# Designing a minibinder for ribosome hibernation promoting factor

The starting design is a 79-residue minibinder that rests its second and third helices against ribosome hibernation promoting factor from Opitutus.

Target sequence: MNTNPDDLASKLILQGVHVELTPAMQDVIRDKFGVLLRHNEWIIRLNIRLNKDQARGRQNHFTATGHIEIGGPDLVAHVESDDAYSALDGLVDKLDKLLRDRHERRKDKRNHPEDIEIDAPLPKIPGR

Starting binder: SEREIVRRLLALFEKLGKKGKELASRLRWFLAAAKKGHAREGFEEMISALERLKREGYDKELIEEAERLVEELFEELQQ

The predicted pose of the binder on its target:
């Protein structure tokens, strides 16, 4: 299925916290994470946040957080690094893995329904 | 060529351990930024990172060779 570029842009939310995302970074982020959107049309929204944390001493510390709104439970990942680009690259890899794992479960469920026990709602543990 | 310069840069970065892996990531982002028309910004960020490592006491000759290769790469990407 073809995905309209404007549709992809509307699904991606990008935020810098205590760090300014330059035009170059934003363009590359949209390109890298856009691959995830093209390959997973069921994604409703992809939120990418890069936070520059207070680091002890001279080192910078960054946390890149990804939140995918998709059919079923949301997918969330974060990567910490002393380098913003390394954090973002790690995040792309983690989100890609989460999406691939979700896809394999859906494919396996379609082919082998009786093997999908973890997809069924778990009984609620009675409160006390 | 661009590929040859990148290979040489990655070989130099391997000698820098953890910081080399970070530089390899920055190099990949530099190349991606250049494809989007941001080669100068990517170049400046690469040089800034290398200069910081030099100030932190990393091998000066290795860093300066990497800077020369980044300059050559930038010139290739402007074409």
């Amino acid at each position: 299925m073809n995905t309209n570029p404007d549709d992809l842009a509307s699904k991606l939310i990008l935020q810098g916290v205590h760090v300014e995302l330059t035009p170059a970074m934003q363009d590359v982020i949209r390109d890298k994470f856009g691959v995830l959107l093209r390959h997973n049309e069921w994604i409703i929204r992809l939120n990418i946040r890069l936070n520059k944390d207070q680091a002890r001493g001279r080192q910078n510390h960054f946390t890149a957080t990804g939140h995918i709104e998709i059919g079923g439970p949301d997918l969330v990942a974060h990567v910490e690094s002393d380098d913003a680009y390394s954090a973002l690259d790690g995040l792309v890899d983690k989100l890609d893995k989460l999406l691939r794992d979700r896809h394999e479960r859906r494919k396996d469920k379609r082919n082998h329904p009786e093997d999908i026990e973890i997809d069924a709602p778990l009984p609620k543990i009675p409160g006390r | 060529s661009e590929r040859e310069i990148v290979r040489r840069l990655l070989a130099l970065f391997e000698k820098l351990g953890k910081k080399g892996k970070e530089l390899a990531s920055r190099l990949r982002w530099f190349l991606a930024a250049a494809k989007k028309g941001h080669a100068r910004e990517g170049f400046e960020e690469m040089i800034s990172a290398l200069e910081r490592l030099k100030r932190e006491g990393y091998d000066k000759e290795l860093i300066e060779e990497a800077e020369r290769l980044v300059e050559e790469l930038f010139e290739e990407l402007q074409q």

Every structure and every effect described here comes from a computational prediction of the complex, not from measurement.

On binder helix 2, W29 lies against target V28, I29, K32, Y85, L88 and D89, and hydrogen-bonds to D89. Binder K18, R26, R28 and K36 form salt bridges with target D82, D83, D89 and D31, respectively. From helix 3, binder H38, E41 and E45 hydrogen-bond to target D27, T22 and Y85, in that order.

Each variant is made from the running best, initially the starting design, and compared with it.

## Around target D82, Y85 and D89

Q: What does E22->P do in binder helix 2?

A: Predicted binding is about the same, so the starting design stays. Binder E22 touches target D83 and sits near the like charge of target D82. Proline keeps the contact and removes the charge, but binder K18 loses its salt bridge to D82. The gain and loss may cancel.

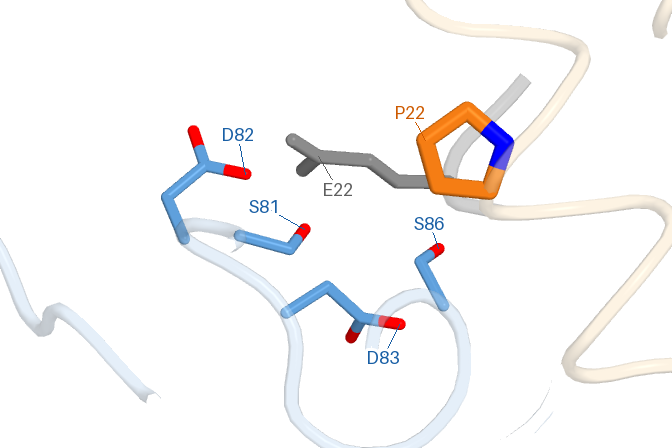
E22->P near target D82, D83 and S86, with the old side chain gray, the new one orange and target residues blue. Each close-up shows one of several predicted models, with close polar atoms joined by dashes; the text counts only contacts that most of the models share.

Q: How does E45->D fare in binder helix 3?

A: Computed binding goes up, and this variant becomes the running best. Aspartate keeps the hydrogen bond to target Y85 and also packs against that tyrosine. Being one methylene shorter, it may hold the same carboxylate in a snugger position.

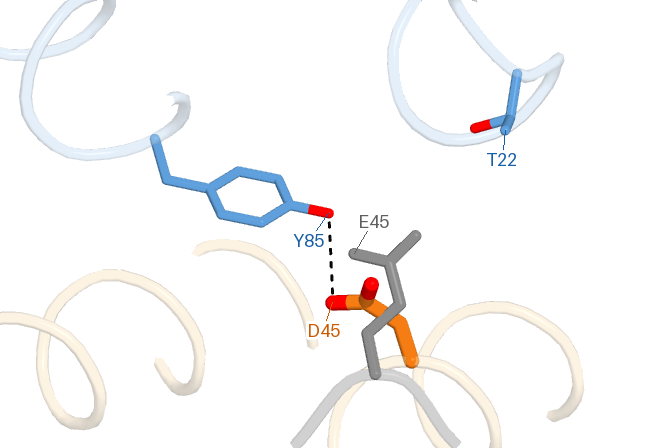
E45->D with target T22 and Y85.

Q: What follows from S25->H in binder helix 2?

A: The calculation shows little change, and serine stays. Histidine preserves the hydrogen bond to target D89 and lays its ring against target S86 and D89, but the added contact brings no clear benefit.

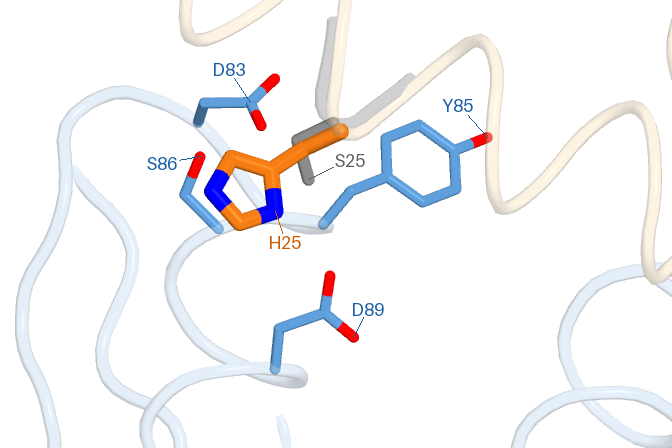
S25->H beside target Y85, S86 and D89.

## The target's A24 helix and D83 loop

Q: What is the effect of H38->R in binder helix 3?

A: It is predicted to weaken binding and is dropped. Both side chains contact target P23, A24 and D27, and arginine turns the hydrogen bond with D27 into a salt bridge. These contacts do not explain the loss, though immobilizing a long, flexible side chain may carry a cost.

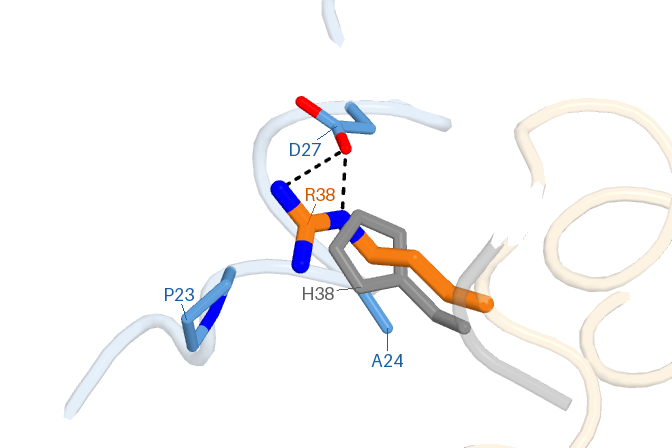
H38->R with target P23, A24 and D27.

Q: What happens with R26->I in binder helix 2?

A: Predicted binding is much weaker, so arginine stays. Binder R26 pairs with target D83 and leans on target Y85. Isoleucine touches both but cannot form a salt bridge, the likely reason for the drop. Nearby, binder K19 replaces K18 as the partner of target D82, and binder S25 gains contact with target S86.

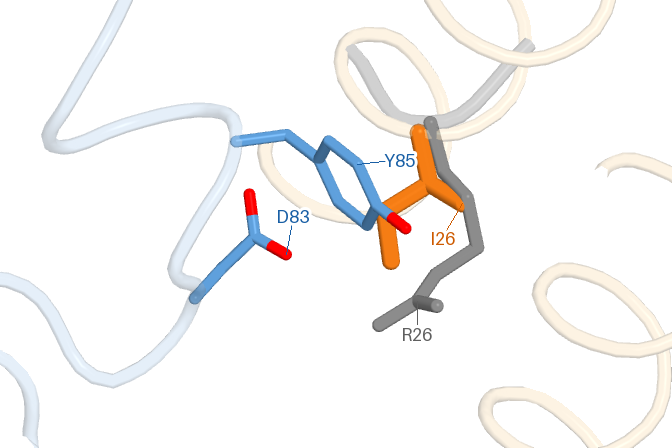
R26->I beside target D83 and Y85.

Q: How does A33->E fare in binder helix 2?

A: It is strongly disfavored by the calculation and is discarded. Binder A33 only grazes target A24 and V28. The variant cannot be placed reliably on the target, so its contacts are unknown. A larger, charged side chain plausibly fits poorly beside these nonpolar residues.

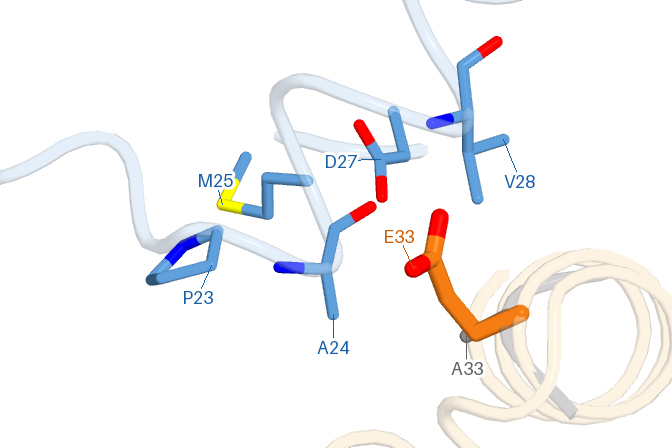
A33->E laid onto the earlier design's pose, near target A24, D27 and V28.

Q: What does E22->N do opposite the target's D82 and D83?

A: It is predicted to strengthen binding and joins D45 in the running best. Asparagine removes the negative charge near target D82, keeps contact with D83, and hydrogen-bonds to D82 and S86. Binder K19 also gains a salt bridge to D82. Since proline removes the charge without benefit, the new hydrogen bonds probably contribute.

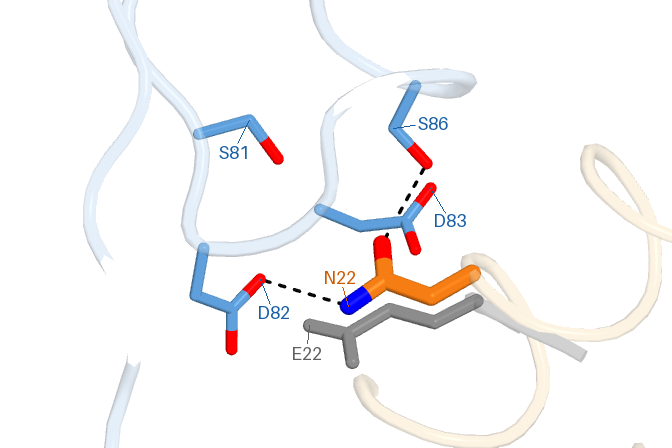
E22->N with target D82, D83 and S86.

## Binder side chains around target Y85

Q: What comes of placing an aromatic ring in the binder with R26->F?

A: Computed binding goes down sharply, and the variant is set aside. Phenylalanine still meets target Y85 but gives up the salt bridge to target D83. Packing is also lost between binder K36 and target D31, and between binder D45 and Y85. A ring apparently cannot compensate for the missing charge.

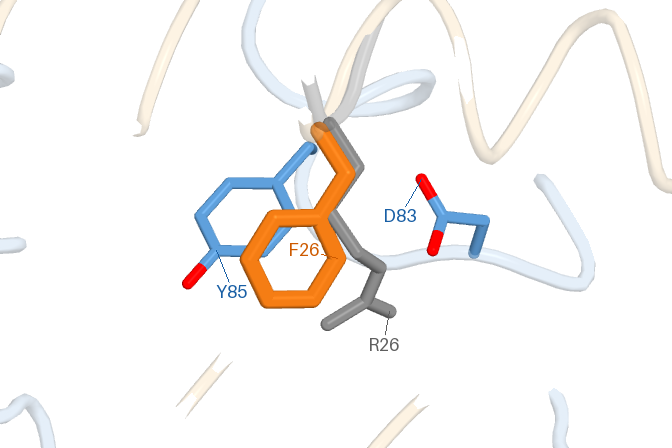
R26->F beside target D83 and Y85.

Q: How does S25->H fare now that the binder carries N22?

A: This time it is favored by the calculation, and the running best now holds N22, H25 and D45. Serine hydrogen-bonds to target D89 and the backbone of target Y85. Histidine keeps the D89 bond and trades the other for packing against Y85, S86 and D89. Only binder position 22, about one helical turn away, differs from the earlier attempt, suggesting that histidine's value depends on this neighbor.

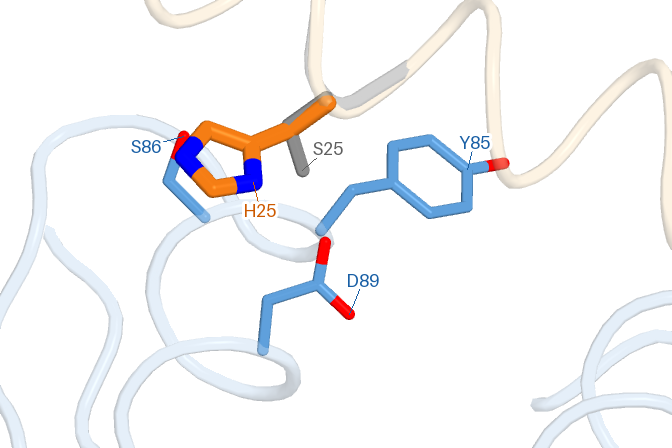
S25->H with target Y85, S86 and D89.

Q: What is the effect of D45->A in binder helix 3?

A: Predicted binding is far weaker, so aspartate remains. Alanine hardly reaches target Y85, whereas aspartate both hydrogen-bonds to it and packs against it. That polar contact appears to be an important support for the interface.

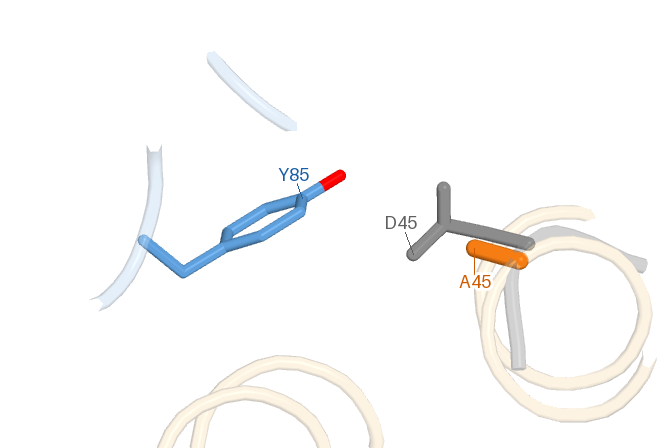
D45->A next to target Y85.

Q: What does R26->L do in binder helix 2?

A: It is predicted to weaken binding greatly and is not kept. Leucine retains contact with target Y85, but the salt bridge to target D83 disappears, as does the packing of binder D45 against Y85. Nonpolar bulk again seems insufficient here.

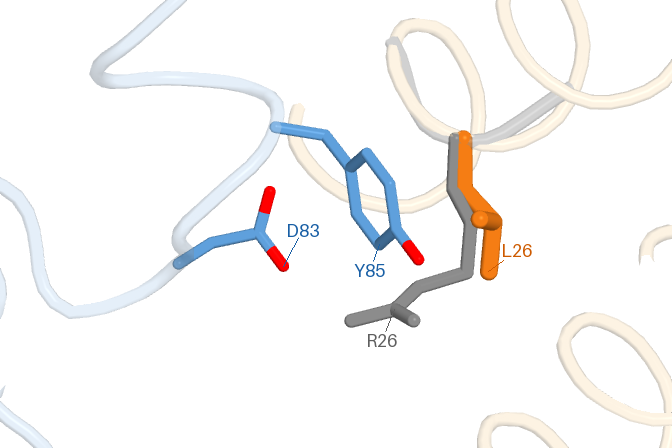
R26->L with target D83 and Y85.

Q: And R26->Y, which gives the binder a ring with a hydroxyl?

A: Computed binding again goes down steeply, leaving R26 in place. Tyrosine contacts target D83 and Y85 and even hydrogen-bonds to D83, while binder N22 loses its bond to target S86. A neutral hydrogen bond seems a poor replacement for a charge pair.

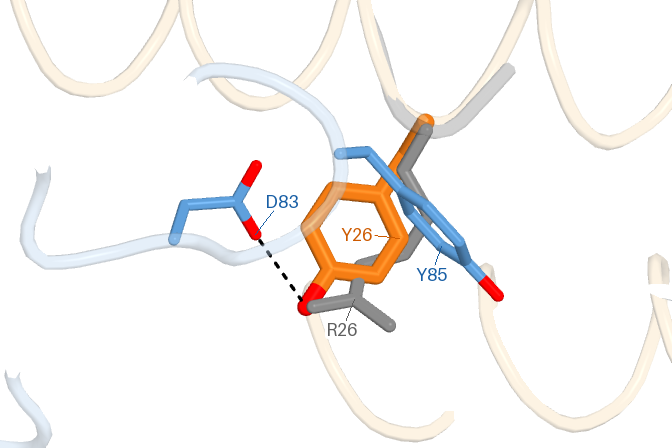
R26->Y beside target D83 and Y85.

## The D82 edge and the center of the interface

Q: What happens with N22->Y in binder helix 2?

A: The variant is disfavored by the calculation, and asparagine stays. Tyrosine rests against target D82, D83 and S86 without asparagine's hydrogen bonds, and binder K19 loses its salt bridge to D82. This polar patch seems to suit a compact hydrogen-bonding group better than a large ring.

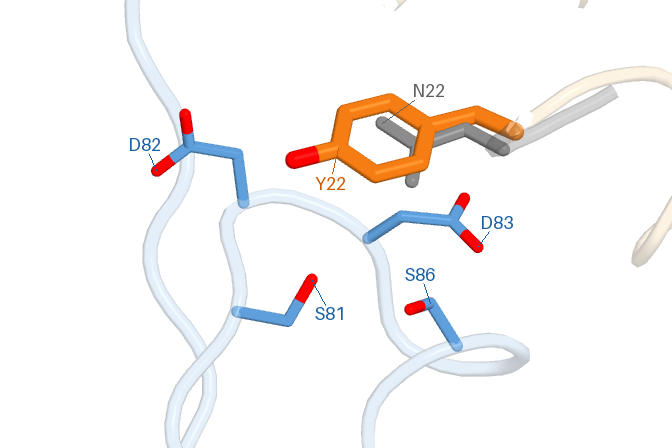
N22->Y near target D82, D83 and S86.

Q: How does W29->N fare in binder helix 2?

A: Predicted binding is much weaker, so tryptophan is retained. Its indole spans target V28, I29, K32, Y85, L88 and D89 and donates a hydrogen bond to D89. With asparagine, no dependable arrangement of the complex emerges. A small amide presumably cannot replace the broad surface that bridges two target helices.

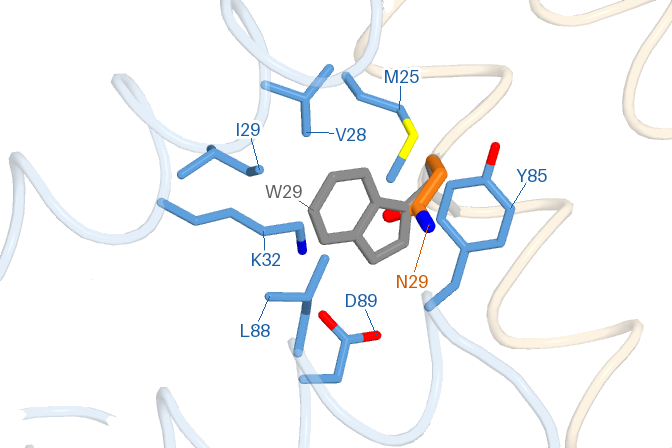
W29->N laid onto the earlier design's pose, among target V28, I29, K32, Y85, L88 and D89.

Q: What does D45->E, restoring the binder's original residue, do alongside N22 and H25?

A: Computed binding goes down, and D45 stays. Glutamate still hydrogen-bonds to target Y85 but no longer packs against it. This mirrors the earlier comparison and supports the inference that length matters here.

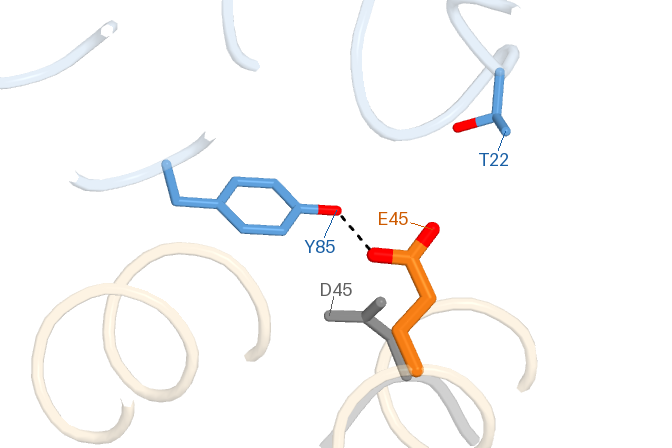
D45->E with target T22 and Y85.

Q: What follows from the charge reversal K19->E in binder helix 2?

A: Predicted binding is essentially unchanged, and the running best keeps K19. A salt bridge with target D82 gives way to two neighboring negative charges. The contacts do not explain this tolerance, though water may screen charges at the edge of the interface.

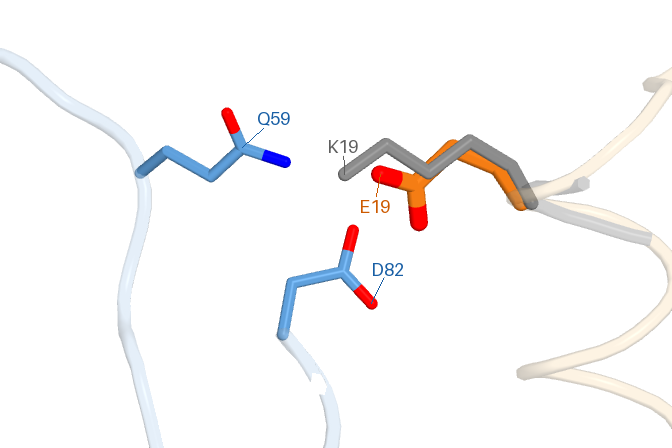
K19->E near target Q59 and D82.

## The whole interface

The overall best design carries E22->N + S25->H + E45->D. Its predicted binding is far stronger than that of the starting design, and its interface is modelled with confidence.

Final binder: SEREIVRRLLALFEKLGKKGKNLAHRLRWFLAAAKKGHAREGFEDMISALERLKREGYDKELIEEAERLVEELFEELQQ

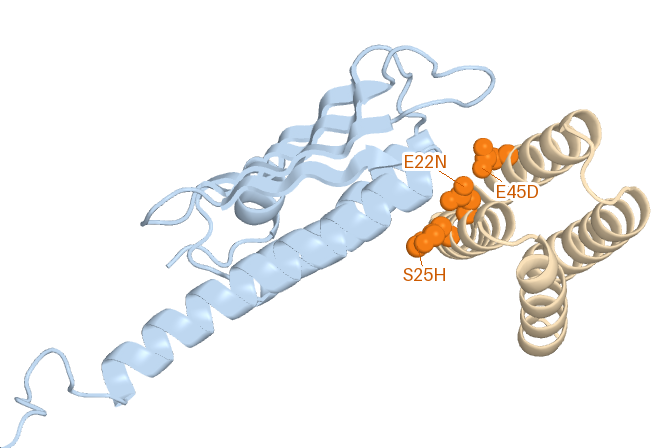
The final complex, with the target pale blue, the binder pale orange and side chains that differ from the start as orange spheres.

The predictions favor a binder built around W29 and R26: a large aromatic side chain between the target's V28 and Y85 helices, and a positive one that pairs with target D83 while touching Y85. They also favor a short acid at binder position 45 against Y85, a compact amide at 22 bonding to target D82 and S86, and, with that amide present, histidine at 25 against target D89.

The calculations argue against neutral replacements at binder position 26, asparagine at 29, glutamate in place of the small A33, tyrosine at 22, and alanine or glutamate at 45. Salt bridges need judging one at a time: the one from binder R26 appears central, the one from K19 looks dispensable, and at position 38 a hydrogen-bonding histidine is preferred to a salt-bridging arginine.